Student: The target is a TlpA family protein disulfide reductase from unclassified Quinella, and the binder is a small designed protein of 76 residues.
Target sequence: MFKKIFALIFLGAAIFMSGCSDSADVNDSPKTAQASPVAKNIPNFSATTIKGEPVTNEIFAAKKITVVNIWGTFCPPCIAEMPELGEMARSMPADAQIIGLVCDASENSPQIQKALQITQEAGANFTNIVPDAQLMNFMAGVEAVPTTIFVNSKGEVVGRAIIGADVEGYKDELEKLLKQ
Starting binder sequence: MLEFEFNDKEDRPFGMFMNLQLKEAEKMNLSLEESYEYYKEKKEEFIERYKDDPEYLDYMRESMERLLDFLKKKIQ

This is the structural model for those sequences.
Amino acid sequence: MFKKIFALIFLGAAIFMSGCSDSADVNDSPKTAQASPVAKNIPNFSATTIKGEPVTNEIFAAKKITVVNIWGTFCPPCIAEMPELGEMARSMPADAQIIGLVCDASENSPQIQKALQITQEAGANFTNIVPDAQLMNFMAGVEAVPTTIFVNSKGEVVGRAIIGADVEGYKDELEKLLKQ
Amino acid sequence: MLEFEFNDKEDRPFGMFMNLQLKEAEKMNLSLEESYEYYKEKKEEFIERYKDDPEYLDYMRESMERLLDFLKKKIQ
């Protein structure tokens, strides 16, 4: 049977237009380098969730691996995969978690309410962070959304970044990292 | 390579949005004129999609207009 690996390579119209993941089937550009889009360590941050709750680096210490989904409210493929991310969050091993990092949100912006709406409608009730200055600088090298990275209990970025909507890819990388 | 440079804390989410769009156009190998037309069409589609959410629409419409203005200046 066919395993589809969905690597979203920017179809701009699909990114803005669709509540469906039509661009999720777009073939990948060749992967030529192992360069991470982000630094090796999550910076020290002090931010809030989209629910207004304080959040710091302590969130990583509770789990062996945290799946960090970097997404934007304007991003149709991000929105389209959110129901699957919600299911992944409910079914993942107890020593893992998933969080979102809402790259287009800031304090008091309408993106906070939009992100709440998107995640609630998708049944994706995991933590979503409104970036502070440190997290915005950390994300500066991200060239596409969604981009998913993996962070260990020490706040170190591990494994491979996954560019594009690919929940099966997130699960496969998570399983690999949990075995280490 | 086109890059929008931001230096204001409050403008960082807009800067992130802009640079993601510019990187998208670059990876699609669009000319400046093609990028302008592409994002002009995306703006119209976005307006239709979010017509019932005026606060969000107003914010995002303004962001897309700034993107189009940036591209227009570069075309000249």
Which effects are measured here?

Tutor: None. Structures and outcomes alike are computed: each effect comes from comparing the interface scores that a structure prediction model gives.

Student: Then take the starting binder as the reference. The first design makes one change, R12P, near the start of the binder's helix 1. How does it fare?

Tutor: It is far inferior by the score, so the reference stays as it is. In the reference, the side chain of binder R12 hydrogen-bonds to the backbone of target A133 and rests against A133 and M136. With P12, the model finds no placement it trusts, so there are no new contacts to read. Proline has no charged, hydrogen-bonding side chain to replace arginine's, which may be part of the reason.

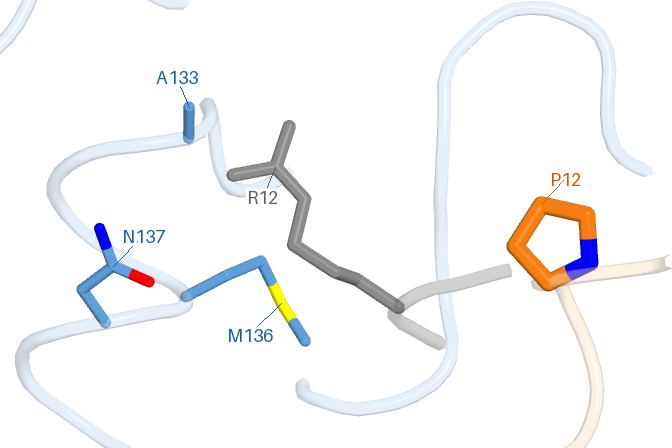
Close-up of R12P, with the variant laid onto the earlier design's pose: old side chain gray, new one orange, and target residues A133, M136 and N137 blue. Here and below, any dashes link polar atoms that lie close in one sampled model; the text counts only contacts that most of the models share.

Student: The next design carries two changes, F14E in helix 1 and F46Y in helix 2. What do they do together?

Tutor: The pair is superior by the score, and both changes carry forward into a new reference. Neither phenylalanine has a steady contact with the target beforehand. Afterwards E14 still has none, and Y46 only grazes target F74. The binder also shifts in its predicted pose, and Y50 no longer rests against target K114. Both changes swap a greasy side chain for a more polar one where the target offers little to bury it, which may suit those positions. The score can't say which change matters more.

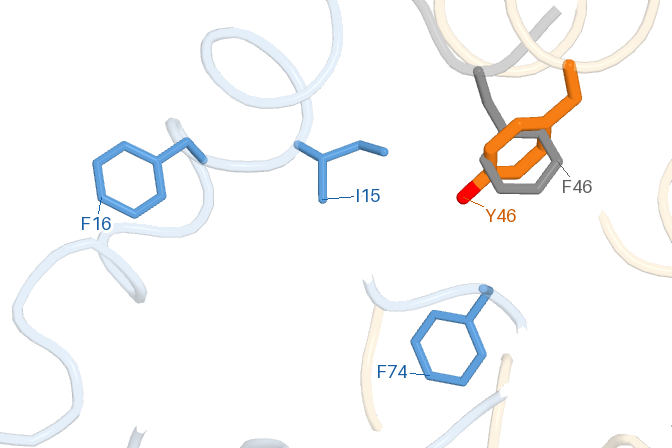
Close-up of F46Y, with target residues I15, F16 and F74.

Student: On that new reference, what about Q21T in helix 1 with K42F in helix 2?

Tutor: By the score this design is far inferior, and neither change is kept. Q21 has only a marginal contact with target F74, and K42 has no steady one. The predicted pose of the variant is too uncertain to show what T21 or F42 would touch. So little contact is at stake that the interface doesn't explain the size of the drop.

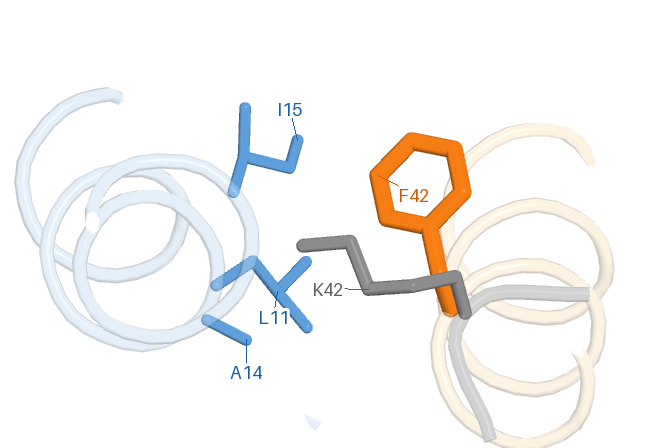
Close-up of K42F, with the variant laid onto the earlier design's pose and target residues L11, A14 and I15.

Student: Suppose R12P is tried again, alone, now that E14 and Y46 are in place.

Tutor: This time it is superior by the score, and P12 joins the reference. What differs is the starting point. In the shifted pose, R12 has no steady contact with the target, so the hydrogen bond to A133 is no longer there to lose. P12 now rests against target M136, and its neighbor P13 gains contact with M136 too. A compact nonpolar side chain plausibly suits methionine better than an idle charge does. The same change can thus be predicted to hurt in one context and help in another.

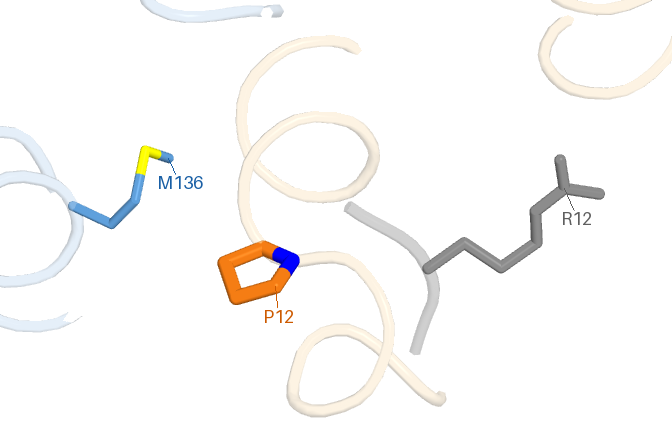
Close-up of R12P, with the old binder laid onto the new pose and target residue M136.

Student: Staying in helix 1, the next design combines P13L and L20I. Both swap one nonpolar residue for another. Is that harmless?

Tutor: No, the design is far inferior by the score, and the reference keeps P13 and L20. P13 lies against target D104, A105, S106 and M136, whereas L13 keeps only D104. L20 touches E143, A144 and V145; I20 meets F74 and V145 instead. The pose moves as well: binder Y38 picks up I5 and I9 of the target, while Y56 loses a hydrogen bond to the backbone of T73. The lost contacts around P13 may account for much of the drop, but the two changes aren't separated.

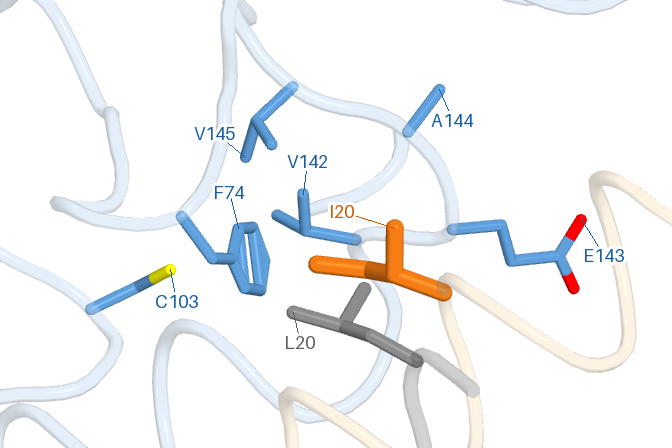
Close-up of L20I, with target residues F74, C103, V142, E143, A144 and V145.

Student: What if position 20 gets a larger side chain, L20F, alongside Y50E in helix 2?

Tutor: That design is inferior by the score, though not drastically, and it is set aside. The contacts alone would suggest otherwise. F20 keeps E143, A144 and V145 and adds F74, C103 and V142. E50 forms a salt bridge with target K114, where Y50 made only slight contact with T73 and K114. Y46 also gains a hydrogen bond to the backbone of F74. On the other side, the pose shifts and P13 loses S106. That one loss is a thin explanation, so the result is best left partly unexplained: more contacts don't guarantee a better score.

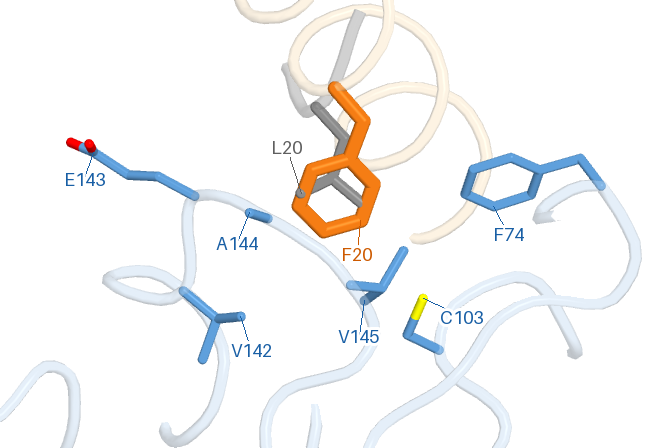
Close-up of L20F, with target residues F74, C103, V142, E143, A144 and V145.

Student: Now two conservative changes, M18I in helix 1 and R49K in helix 2.

Tutor: Together they are superior by the score, and I18 and K49 enter the reference. Position 18 has no steady target contact before or after. R49 brushes F74 and P76, and K49 gives up even that. The pose shifts, and Y56 loses its hydrogen bond to the backbone of T73. Nothing in these contacts accounts for the gain, and neither change can be credited alone.

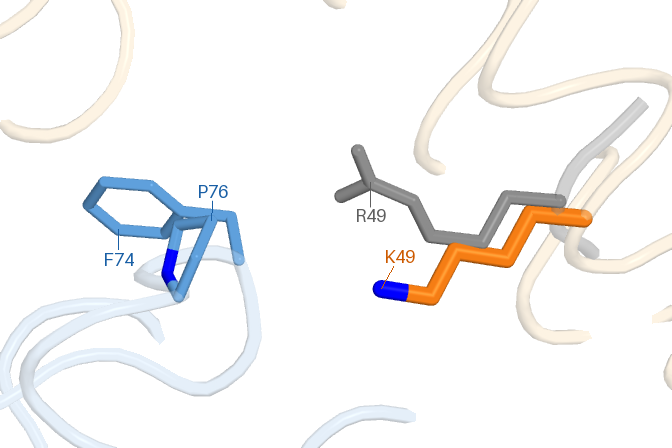
Close-up of R49K, with target residues F74 and P76.

Student: Next come F17A and K23L, both in helix 1. Where does that design land?

Tutor: Far below the reference: it is inferior by a wide margin in score, and both changes are dropped. F17 sits against target F74, and K23 forms a salt bridge with target E143. Alanine has no ring to offer F74, and leucine has no charge to pair with glutamate. Either loss could contribute, but the variant has no reliable predicted pose, and the pair can't be split.

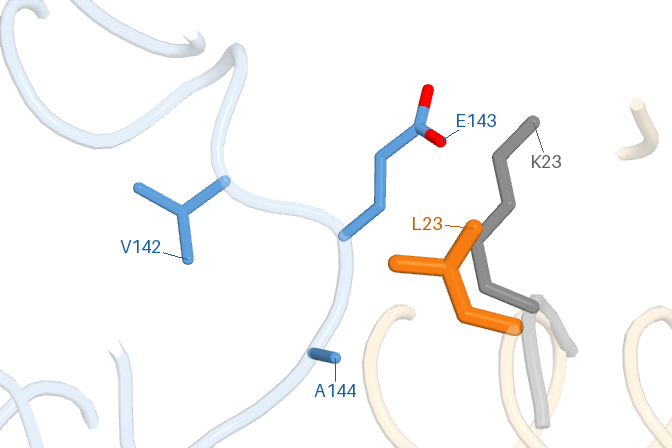
Close-up of K23L, with the variant laid onto the earlier design's pose and target residues V142, E143 and A144.

Student: And M16Q with Q21N, again in helix 1?

Tutor: Also far inferior by the score, so M16 and Q21 remain. M16 nestles among target C103, M136, M139 and V142, a largely nonpolar patch, while Q21 has only a faint contact with F74. Putting a polar amide among those residues is the likelier problem, though that is an inference, since the model settles on no dependable pose.

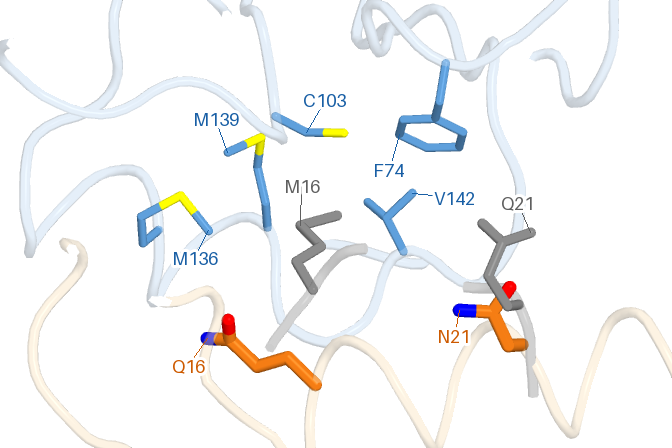
Close-up of M16Q and Q21N, with the variant laid onto the earlier design's pose and target residues F74, C103, M136, M139 and V142.

Student: Consider K27V, toward the end of helix 1, with Y59F in helix 3.

Tutor: The score puts this design far behind; it is inferior, and the reference is unchanged. The side chain of K27 hydrogen-bonds to the backbone of target E143, which valine's side chain cannot do. Y59 lies against P110 and Q111, and phenylalanine keeps the ring but loses the hydroxyl. The missing lysine bond is a reasonable suspect, not a proven one, because the variant's pose is unclear.

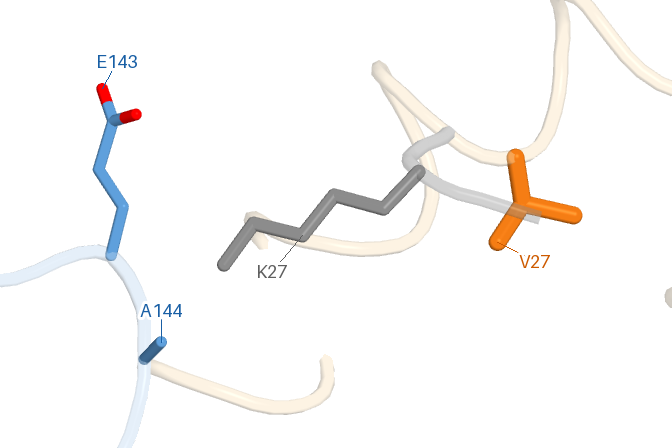
Close-up of K27V, with the variant laid onto the earlier design's pose and target residues E143 and A144.

Student: What about two new tyrosines, F6Y in the loop before helix 1 and E14Y within it?

Tutor: They leave the design inferior by the score, if less severely, and E14 stays. Neither position has a steady target contact before or after. The visible cost is indirect: the pose shifts, and P13 loses D104, A105 and M136. That loss may explain the result, but which tyrosine causes it is unknown.

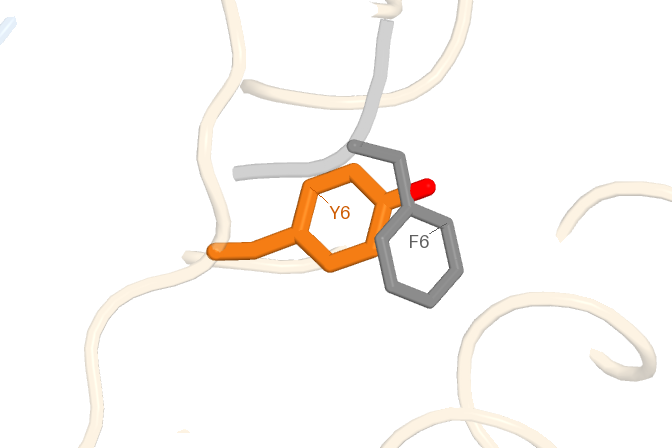
Close-up of F6Y, with the old binder laid onto the new pose and no target residue close enough to be drawn.

Student: Position 23 comes up again, as K23D, together with M60K in helix 3.

Tutor: This one is far inferior by the score and isn't adopted. K23 pairs with target E143, and aspartate would set a negative charge near another negative one, so repulsion is a plausible cause. M60 only skims F74 and Q111. No trustworthy pose emerges to confirm either effect.

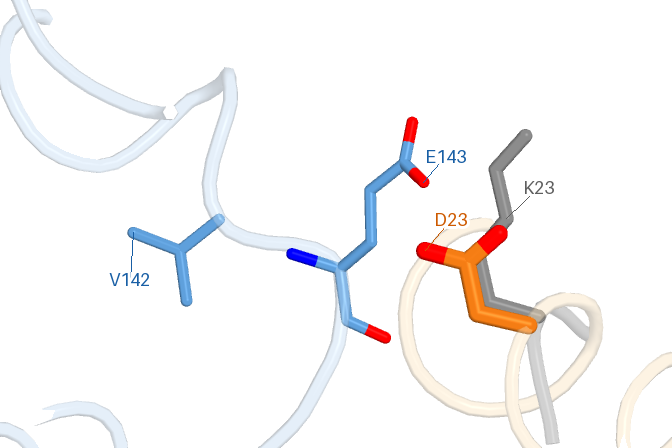
Close-up of K23D, with the variant laid onto the earlier design's pose and target residues V142 and E143.

Student: Then Y50H in helix 2 and Y59T in helix 3?

Tutor: Both tyrosines stay, because the design is far inferior by the score. Y59 rests against P110 and Q111, and threonine is smaller and has no ring to cover them. Y50 touches T73 and K114 only lightly. The loss at 59 looks the more costly, but the prediction gives no clear pose and doesn't separate the two.

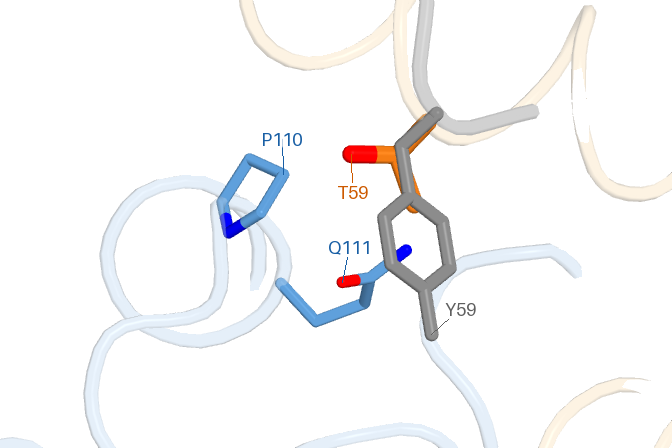
Close-up of Y59T, with the variant laid onto the earlier design's pose and target residues P110 and Q111.

Student: Would phenylalanine do better at those edges, as Y50F with M60F?

Tutor: It doesn't: the design is far inferior by the score, and the reference holds. Y50 has slight contact with T73 and K114, and M60 with F74 and Q111. With so little contact in play and no firm pose for the variant, the interface doesn't explain such a large drop.

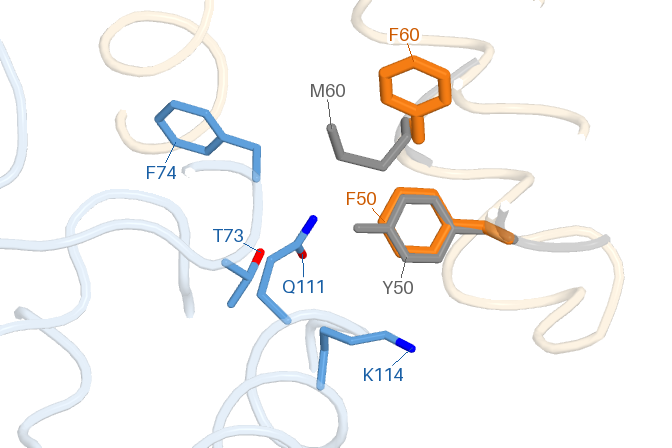
Close-up of Y50F and M60F, with the variant laid onto the earlier design's pose and target residues T73, F74, Q111 and K114.

Student: And M16L in helix 1 with Y56L in helix 3?

Tutor: Far inferior by the score, so neither leucine is kept. Y56 hydrogen-bonds to target T73 and lies against T73, P110, Q111 and K114; leucine can't make that bond and lacks the ring. M16L stays nonpolar, so Y56L seems the more likely culprit, but the changes were made together and the pose is unresolved.

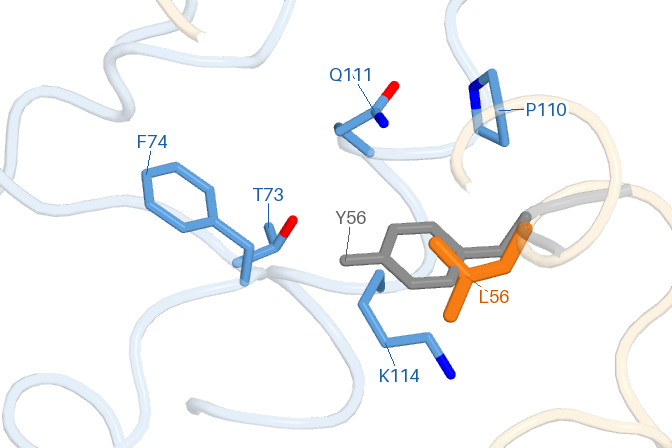
Close-up of Y56L, with the variant laid onto the earlier design's pose and target residues T73, F74, P110, Q111 and K114.

Student: Which design is best overall, then?

Tutor: The one carrying R12P, F14E, M18I, F46Y and R49K. It is far superior to the starting binder by the score, and its predicted interface is confident.
Best binder sequence: MLEFEFNDKEDPPEGMFINLQLKEAEKMNLSLEESYEYYKEKKEEYIEKYKDDPEYLDYMRESMERLLDFLKKKIQ

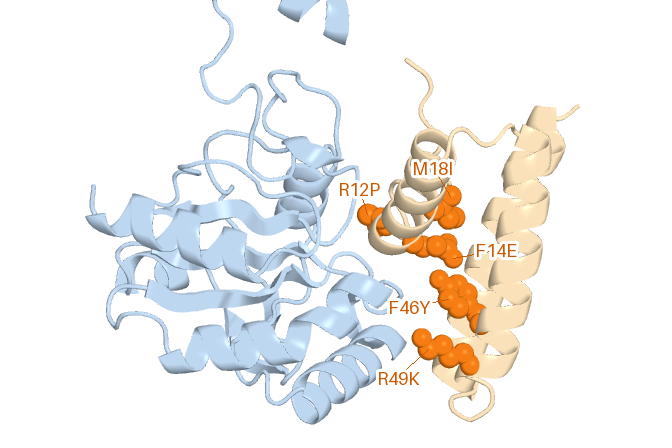
The whole final complex, with the target pale blue, the binder pale orange, and the side chains that differ from the start as orange spheres.

Student: So what does this target want from a binder?

Tutor: The predictions favor a helix 1 that supplies most of the contact. Compact prolines at 12 and 13 sit by M136, with P13 also reaching D104, A105 and S106. M16 fills the nonpolar patch of C103, M136, M139 and V142, F17 meets F74, and L20 covers F74 and the 143 to 145 loop. Both replacements tried at 20, isoleucine and phenylalanine, came in designs that score worse. Lysines suit 23 and 27, where E143 offers a negative charge and a backbone partner.

In helix 3, the predictions favor tyrosines at 56 and 59, against T73, P110, Q111 and K114. E55 touches P110, and D53, in the loop before that helix, pairs with K114; neither was varied.

What to avoid is a polar residue at 16, a lost or reversed charge at 23, and a smaller side chain at 59. Each of those changes had a partner, so the blame stays provisional. Only R12P was tried alone, and its effect depended on the pose. Positions with little contact, such as 21, 42, 50 and 60, also appear in designs that score far worse, so they aren't free to vary.